# Substitutions in a minibinder against a Bola-like protein

The target was a Bola-like protein from saccharomyceta.

Target sequence: MLKYNSVVKQLSKRLYSMSSQEQYIYDKITKQLNPKSLQVADISGGCGSMFSIQVSSEKFKGLSIVKQHKLVNEILKDDIGKWHGLQLKTSSKV

Starting binder sequence: SLEDYFLNLIALIEKELRAGPTEDNIEDARRDVRELILRFIKSPDIARRLIKRFEGILKEVMQ

This is the structural model for those sequences.
């Protein structure tokens, strides 16, 4: 019991310990796209300069791949320009 | 890098366009990709290389 609760607590702590930049990006995308799935990770070792984003949303239905990327880029227009890199995957499949 | 991001995006767009190219799809992609590159790529040399690469791909897709 205590061993199991400790493991669950550690996993929850990891989820809540997303960097403030990861959480900020996550919340911006969630608010605008109401995604079915969303992953945001700082892949620069915590420096906040390179991000991996995977997002699926019904709001991408009917959009070409460039329009899907344009939607995300517009949401993050003030952020991407400060970064050194981006890995972005979009999907309309929910 | 952001250059790598755009190279990957261009490759995804090529794959999508080859599945069903239309003049409208190609012109939409041309406009949108140029806009995004110029917005985020600060180096004029890198931006020119990306745009030139994409224009070459669009010409091949239309053949």
């Amino acid at each position: 019991m205590l061993k199991y609760n400790s493991v669950v607590k550690q996993l929850s702590k990891r989820l809540y310990s997303m960097s403030s930049q990861e959480q900020y990006i996550y919340d911006k995308i969630t608010k605008q796209l109401n995604p079915k799935s969303l992953q945001v990770a700082d892949i620069s070792g915590g420096c906040g300069s390179m991000f991996s984003i995977q997002v699926s949303s019904e709001k991408f239905k009917g959009l070409s791949i460039v329009k899907q990327h344009k939607l995300v880029n517009e949401i993050l227009k003030d952020d991407i320009g400060k970064w050194h890199g981006l890995q972005l995957k979009t999907s309309s499949k929910v | 890098s952001l250059e790598d991001y755009f190279l990957n995006l261009i490759a995804l767009i090529e794959k999508e366009l080859r599945a069903g190219p239309t003049e409208d799809n190609i012109e939409d992609a041309r406009r949108d990709v140029r806009e995004l590159i110029l917005r985020f790529i600060k180096s004029p040399d890198i931006a020119r290389r990306l745009i030139k690469r994409f224009e070459g791909i669009l010409k091949e897709v239309m053949q």

All structures and changes in binding described here were computed, not measured.

## Step 1: L9Y

When introduced into the binder, L9Y was predicted to impair binding severely. Leu9, on the binder's first helix, had rested against target His69, whereas the tyrosine variant could not be placed reliably. The aromatic ring was probably too large for that space.

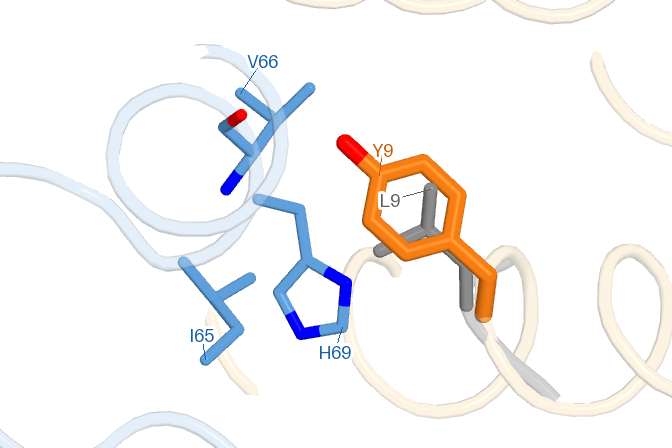
L9Y overlaid on the parent pose, with the old side chain gray, the new one orange, and target Ile65, Val66 and His69 blue. Only one of the repeated predictions is pictured each time, with dashes for its possible hydrogen bonds; a bond that most other predictions lack is treated as absent in the text.

## Step 2: K52E and K59E

According to the prediction, the K52E/K59E variant bound better than the parent sequence. Both positions lay on the binder's third helix, without persistent target contacts before or after. Added negative charge may have suited the lysine-rich target site, although neither substitution was tested alone. Both were carried forward.

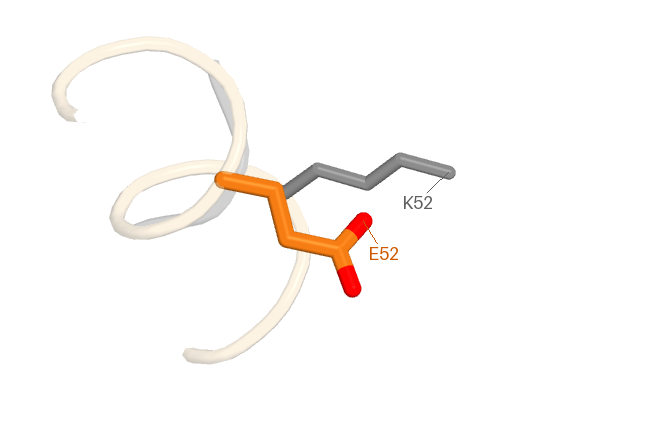
K52E, with no target residue close enough to be drawn.

## Step 3: I13E and E16K

Together, I13E and E16K weakened predicted binding. On the first helix, Ile13 had touched target Ile65 and Val66, but Glu13 reached only Val66. Binder Glu16 had lain against target Ser64 and Ile65, hydrogen bonding to the latter's backbone, while Lys16 merely grazed Ser64. Binder Leu9 and Val33 gained contact with target Val66, and binder Phe40 lost target Gly81. The missing hydrogen bond plausibly contributed, but the substitutions could not be judged separately.

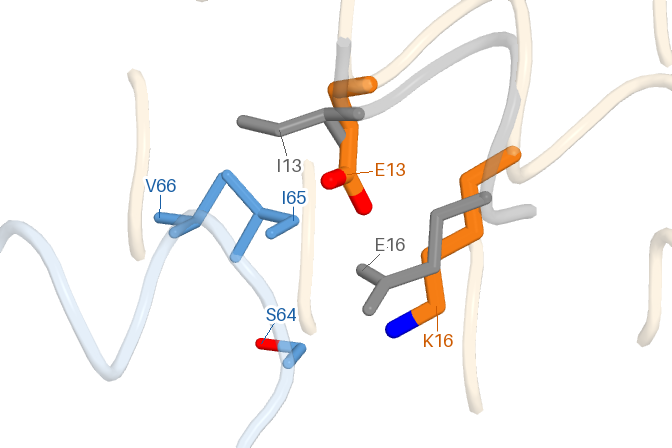
I13E and E16K beside target Ser64, Ile65 and Val66.

## Step 4: Y5H

Set against the parent sequence, the Y5H variant was a far weaker binder in the model. Tyr5, on the first helix, had hydrogen bonded to target His69 and Asn73 while nestling against His69, Leu86 and Leu88. Histidine gave no dependable complex, perhaps because its smaller, more polar ring could not fill both roles.

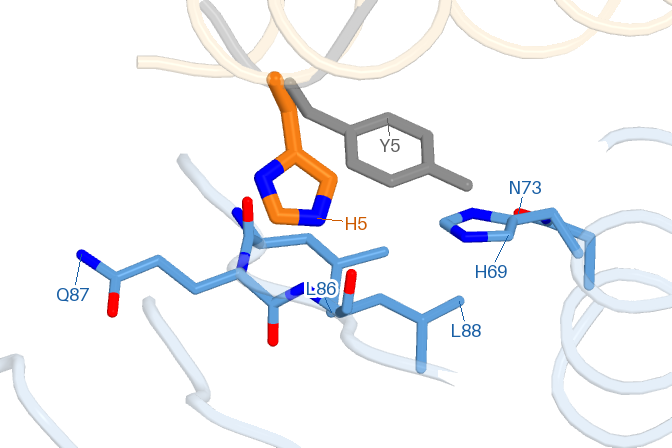
Y5H overlaid near target His69, Asn73, Leu86, Gln87 and Leu88.

## Step 5: Y5L and A29S

With Y5L and A29S, the binder was expected to bind much less tightly, and its placement became uncertain. Leucine kept hydrophobic character but lacked the ring and hydroxyl of binder Tyr5. Ala29, on the second helix, had only brushed target Val66, so Y5L was the likelier cause, though it was not isolated.

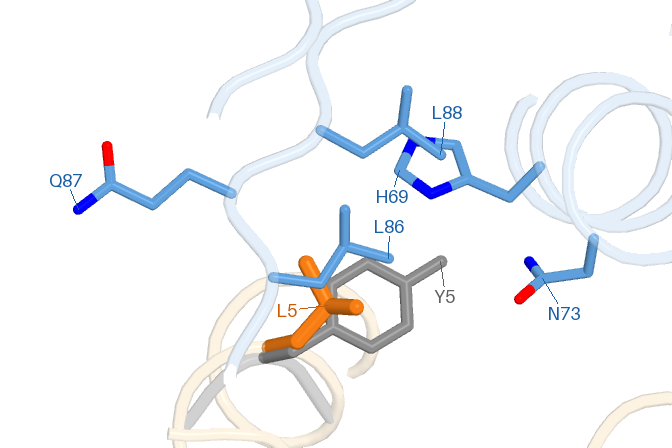
Y5L overlaid near target His69, Asn73, Leu86, Gln87 and Leu88.

## Step 6: R31H and V33R

The computed affinity of the R31H/V33R variant was lower than that of the parent sequence. On the second helix, Arg31 had sat near the like charge of target Lys67, whereas His31 just reached Lys70. Binder Val33 had skimmed target Val66, and Arg33 found no lasting partner.

Elsewhere, binder Leu2 gained packing against target Ile80 and His84, and binder Phe6 against Ile80. However, binder Tyr5 lost its hydrogen bond to target Asn73, and binder Glu16 its packing against Ser64 and Ile65, suggesting a less favorable seating of the first helix.

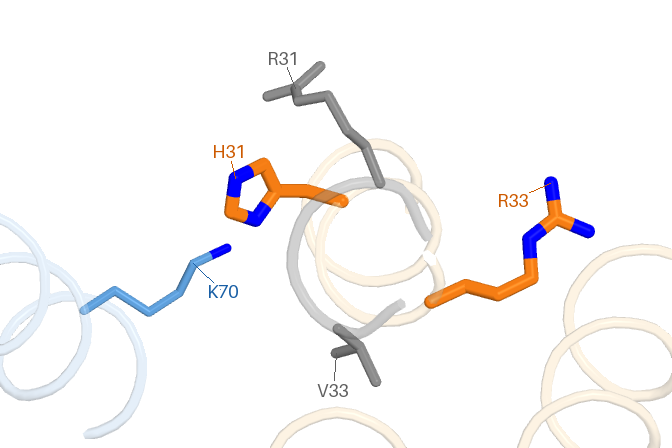
R31H and V33R near target Lys70, with the old binder laid onto the new pose.

## Step 7: Y5R

Introducing Y5R greatly impaired modelled binding and left no trustworthy bound arrangement. Arginine can donate hydrogen bonds, but its flexible, charged side chain was presumably a poor replacement for an aromatic ring against target Leu86 and Leu88.

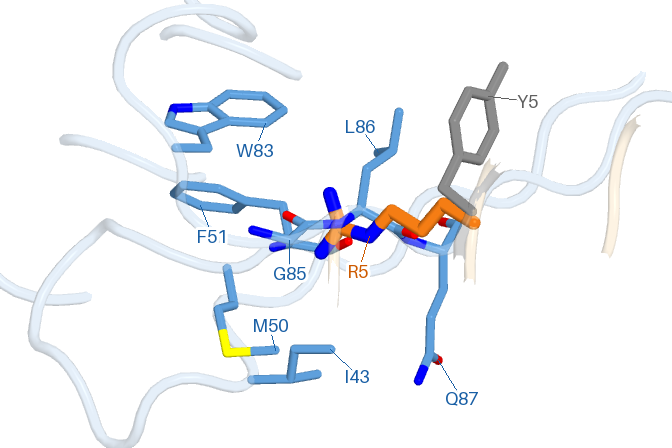
Y5R overlaid near target residues including Met50, Trp83 and Leu86.

## Step 8: R39K

The prediction had the R39K variant binding far worse than the parent sequence. Arg39, on the second helix, had formed a salt bridge with target Glu74, and lysine preserved it. Binder Leu36 lost contact with target Lys70, but that small change did not readily explain so large a drop.

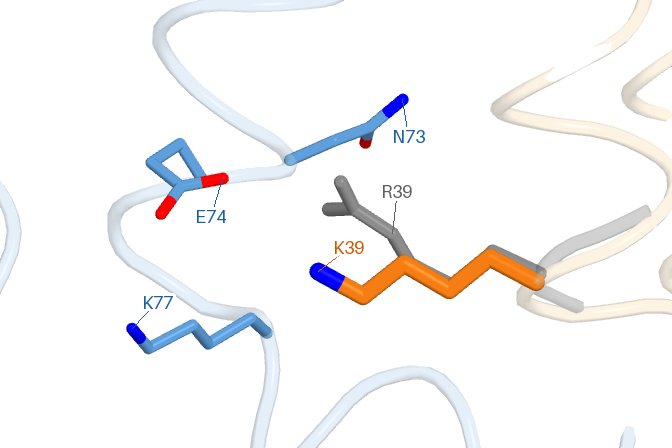
R39K beside target Asn73, Glu74 and Lys77.

## Step 9: Y5E

Compared with the parent sequence, the Y5E variant was a much weaker predicted binder, with no reliable position on the target. Glutamate removed the ring that had lain against target His69, Leu86 and Leu88, and burying a carboxylate there would probably have been costly.

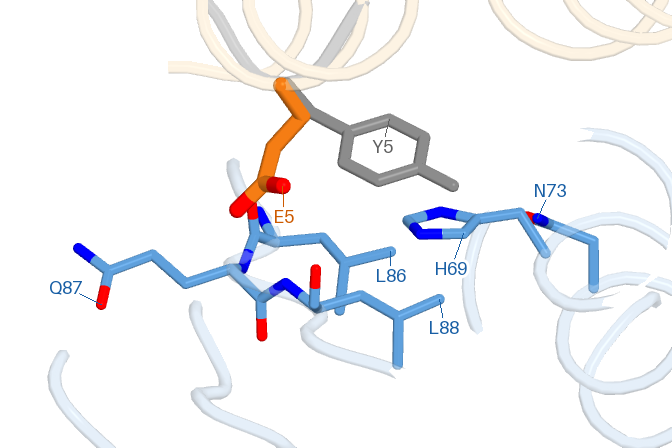
Y5E overlaid near target His69, Asn73, Leu86, Gln87 and Leu88.

## Step 10: E16D and R39K

With E16D and R39K, the binder was expected to hold the target less tightly. The shorter Asp16 still touched target Ile65 but lost the backbone hydrogen bond and the Ser64 contact. Binder Lys39 kept the bridge to target Glu74, while binder Phe40 lost target Gly81. Since R39K alone had fared badly, the decline could not be assigned to E16D.

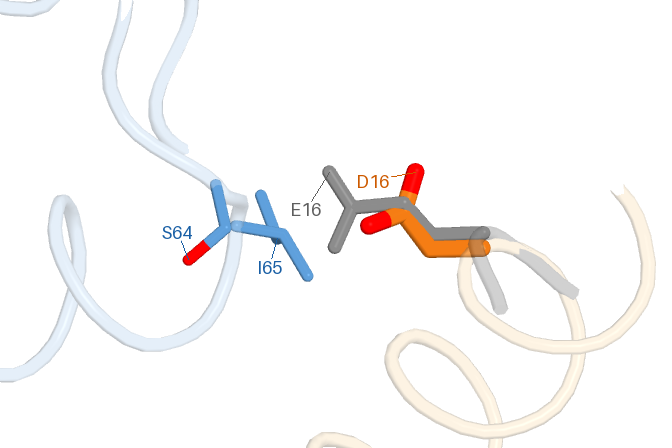
E16D beside target Ser64 and Ile65.

## Step 11: L9K

The L9K variant's predicted affinity was far below that of the parent sequence. Where leucine had leaned on target His69, lysine yielded no convincing complex. Taken with L9Y, this suggested a need for a nonpolar side chain of moderate size.

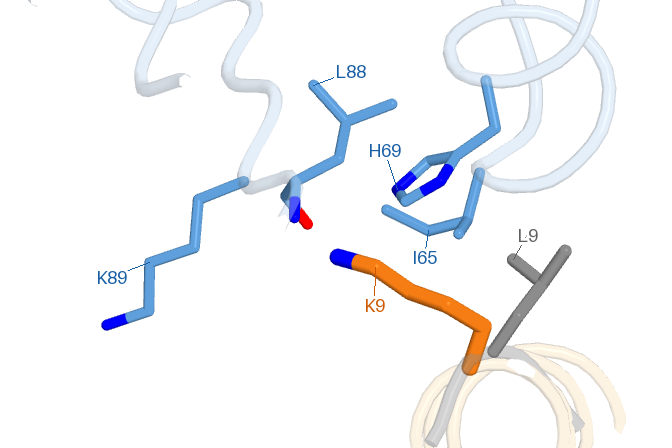
L9K overlaid near target Ile65, His69, Leu88 and Lys89.

## Step 12: L38K

Placed in the binder's second helix, L38K sharply impaired predicted binding. Leu38 had made no consistent target contact, yet the variant could not be positioned with confidence. The contacts offered no explanation, although the leucine may have supported the binder's own fold.

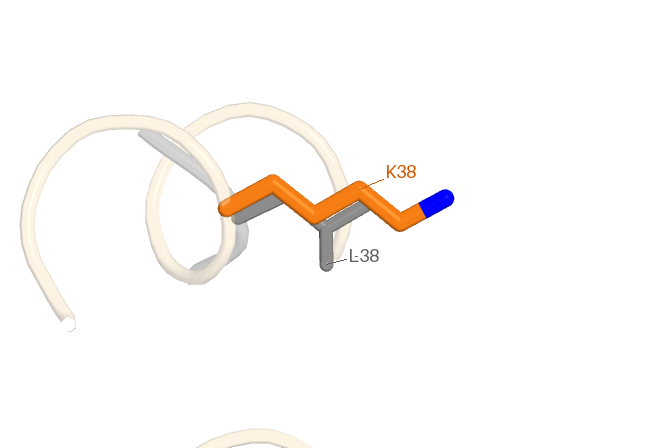
L38K, with no target residue close enough to be drawn.

## Step 13: D24R

According to the model, the D24R variant bound better than the parent sequence, and it was carried forward with K52E and K59E. Neither residue at this second-helix position engaged the target steadily, so the contacts left the gain unexplained. Because D24R added positive charge, a more negative binder was evidently not always favored.

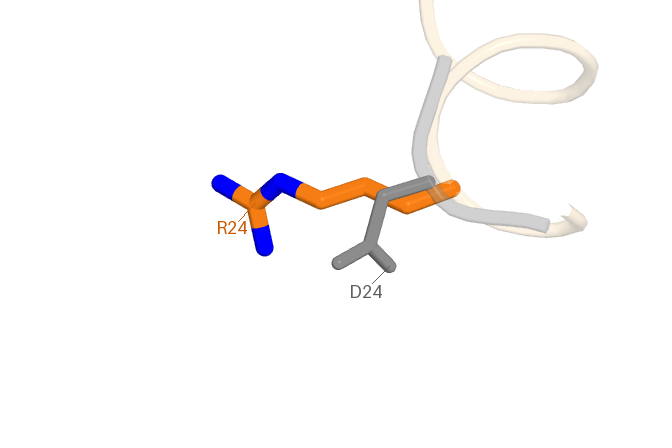
D24R, with no target residue close enough to be drawn.

## Step 14: Y5F and D32I

Y5F and D32I together greatly weakened computed binding, and no reliable complex emerged. Phenylalanine lacked the hydroxyl that had bonded to target His69 and Asn73. On the second helix, isoleucine removed the Asp32 carboxylate that had bridged target Lys67 and Lys70. Either loss, or both, could have been responsible.

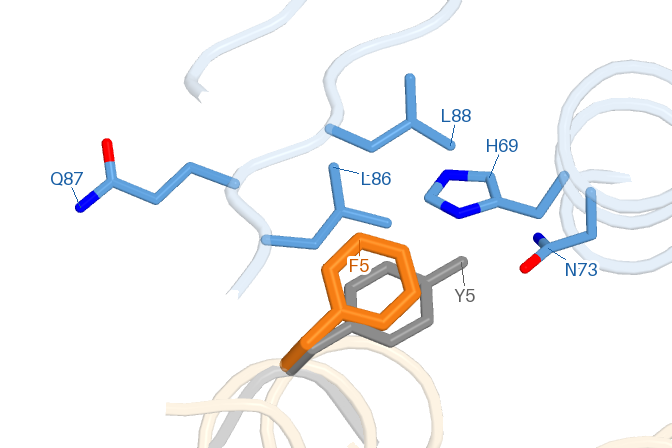
Y5F overlaid near target His69, Asn73, Leu86, Gln87 and Leu88.

## Step 15: E35D

Set against the parent sequence, the E35D variant was predicted to be a roughly equivalent binder and was not kept. Glu35, on the second helix, had paired with target Lys70 but also sat near target Glu74. Aspartate engaged neither, so the lost attraction and relieved repulsion may have cancelled.

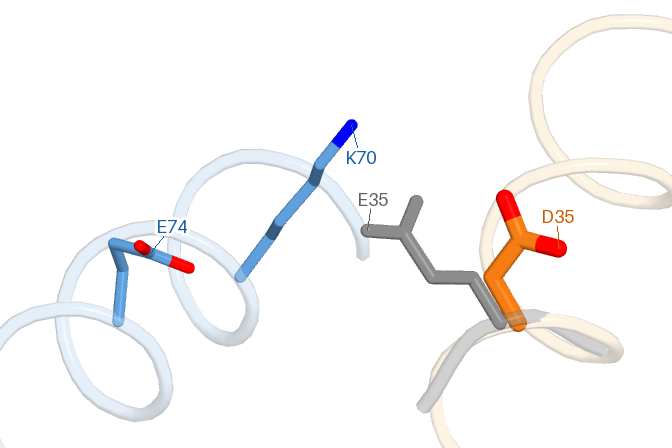
E35D beside target Lys70 and Glu74.

## Step 16: K42Y

With K42Y, the binder was expected to bind far less tightly. Lys42, in the loop after the second helix, had made only glancing contact with target Gly81, and tyrosine did the same. The contacts did not account for the loss.

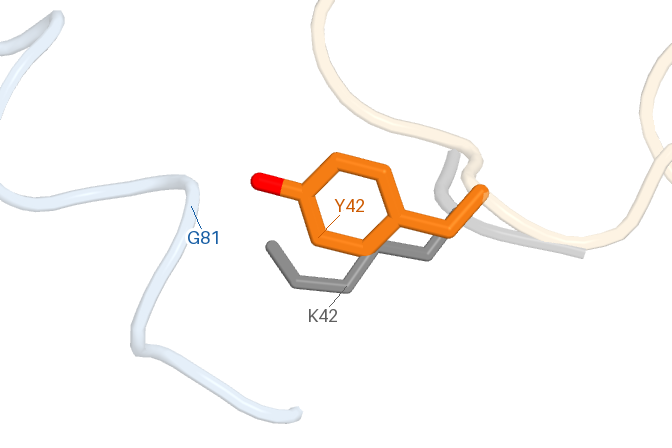
K42Y beside target Gly81.

## Step 17: I13A

The I13A variant's modelled affinity was far higher than that of the parent sequence, and the substitution was carried forward. Ile13 had pressed against target Ile65 and Val66. Alanine touched them only lightly, while binder Leu9 and Val33 now settled against Val66.

The smaller side chain may have let both helices fit more closely around that valine. The same new contacts had appeared with I13E and E16K, so they were apparently insufficient when position 13 was charged and binder Glu16 was replaced.

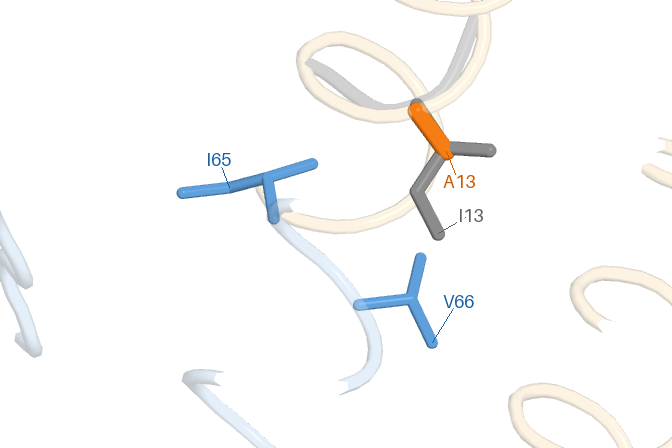
I13A beside target Ile65 and Val66.

## Step 18: R39K

When introduced into the new parent sequence, R39K had essentially no predicted effect on binding and was not kept. Lys39 lost the bridge to target Glu74 and only grazed Lys77, while binder Glu35 no longer sat near Glu74. Relief of that repulsion may have compensated. The contrast with step 8 suggested that the cost depended on the surrounding sequence.

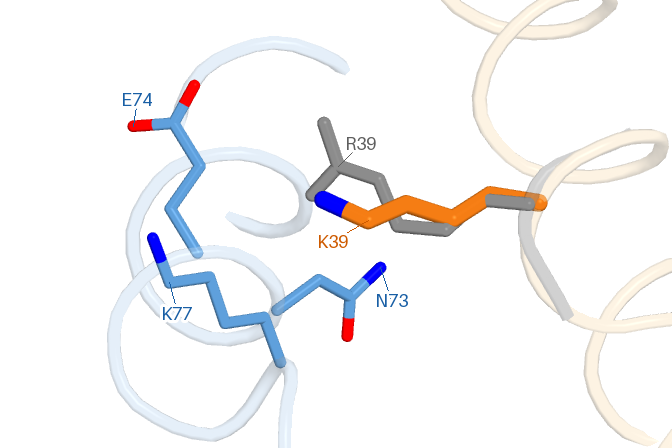
R39K beside target Asn73, Glu74 and Lys77.

## Step 19: L12Q

By prediction, the L12Q variant bound about as well as the parent sequence, and it was not adopted. On the first helix, glutamine lay against target Ile65 as leucine had, suggesting that this contact tolerated a polar group. Binder Glu35 again lost its proximity to target Glu74.

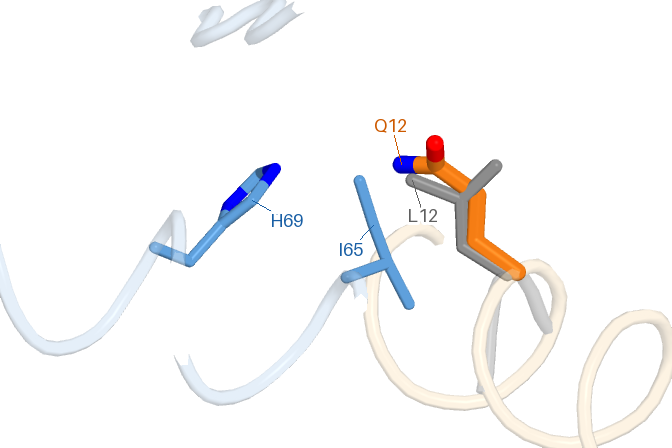
L12Q beside target Ile65 and His69.

## The final design and the target's preferences

The best design combined I13A, D24R, K52E and K59E. It was predicted to bind far better than the start, with a confidently modelled interface.

Final binder sequence: SLEDYFLNLIALAEKELRAGPTERNIEDARRDVRELILRFIKSPDIARRLIERFEGILEEVMQ

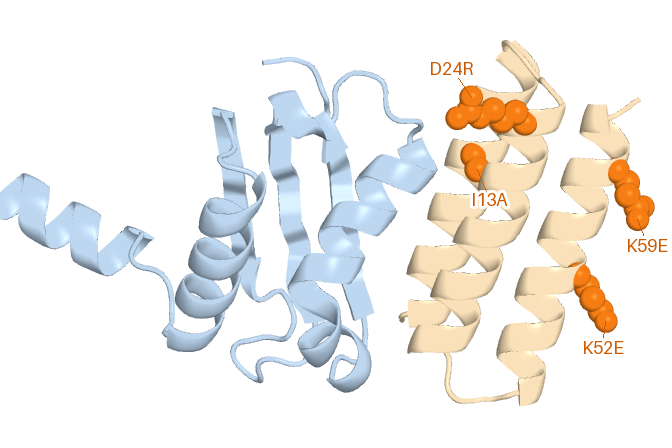
The final complex, with the target pale blue, the binder pale orange and side chains differing from the start as orange spheres.

On the binder's first helix, the predictions favored Tyr5, whose ring met target Leu86 and Leu88 and whose hydroxyl reached His69 and Asn73. They also favored a medium-sized nonpolar Leu9 and a small Ala13 near target Val66. Binder Leu2 and Glu16 flanked these with hydrogen bonds to the backbone of target His84 and Ile65, respectively.

On the second helix, the favored design offered acidic Asp32 to target Lys67 and Lys70, basic Arg39 to target Glu74, and nonpolar Val33, Leu36 and Phe40 along the target's helical face. Binder positions 12 and 35 tolerated the substitutions tried, while lysine at 39 was tolerated only in the later background.

The predictions argued against replacing binder Tyr5, putting bulk or charge at position 9, or introducing L38K or K42Y. They also cautioned against treating positions with little target contact as freely changeable, since these shifted computed binding in both directions.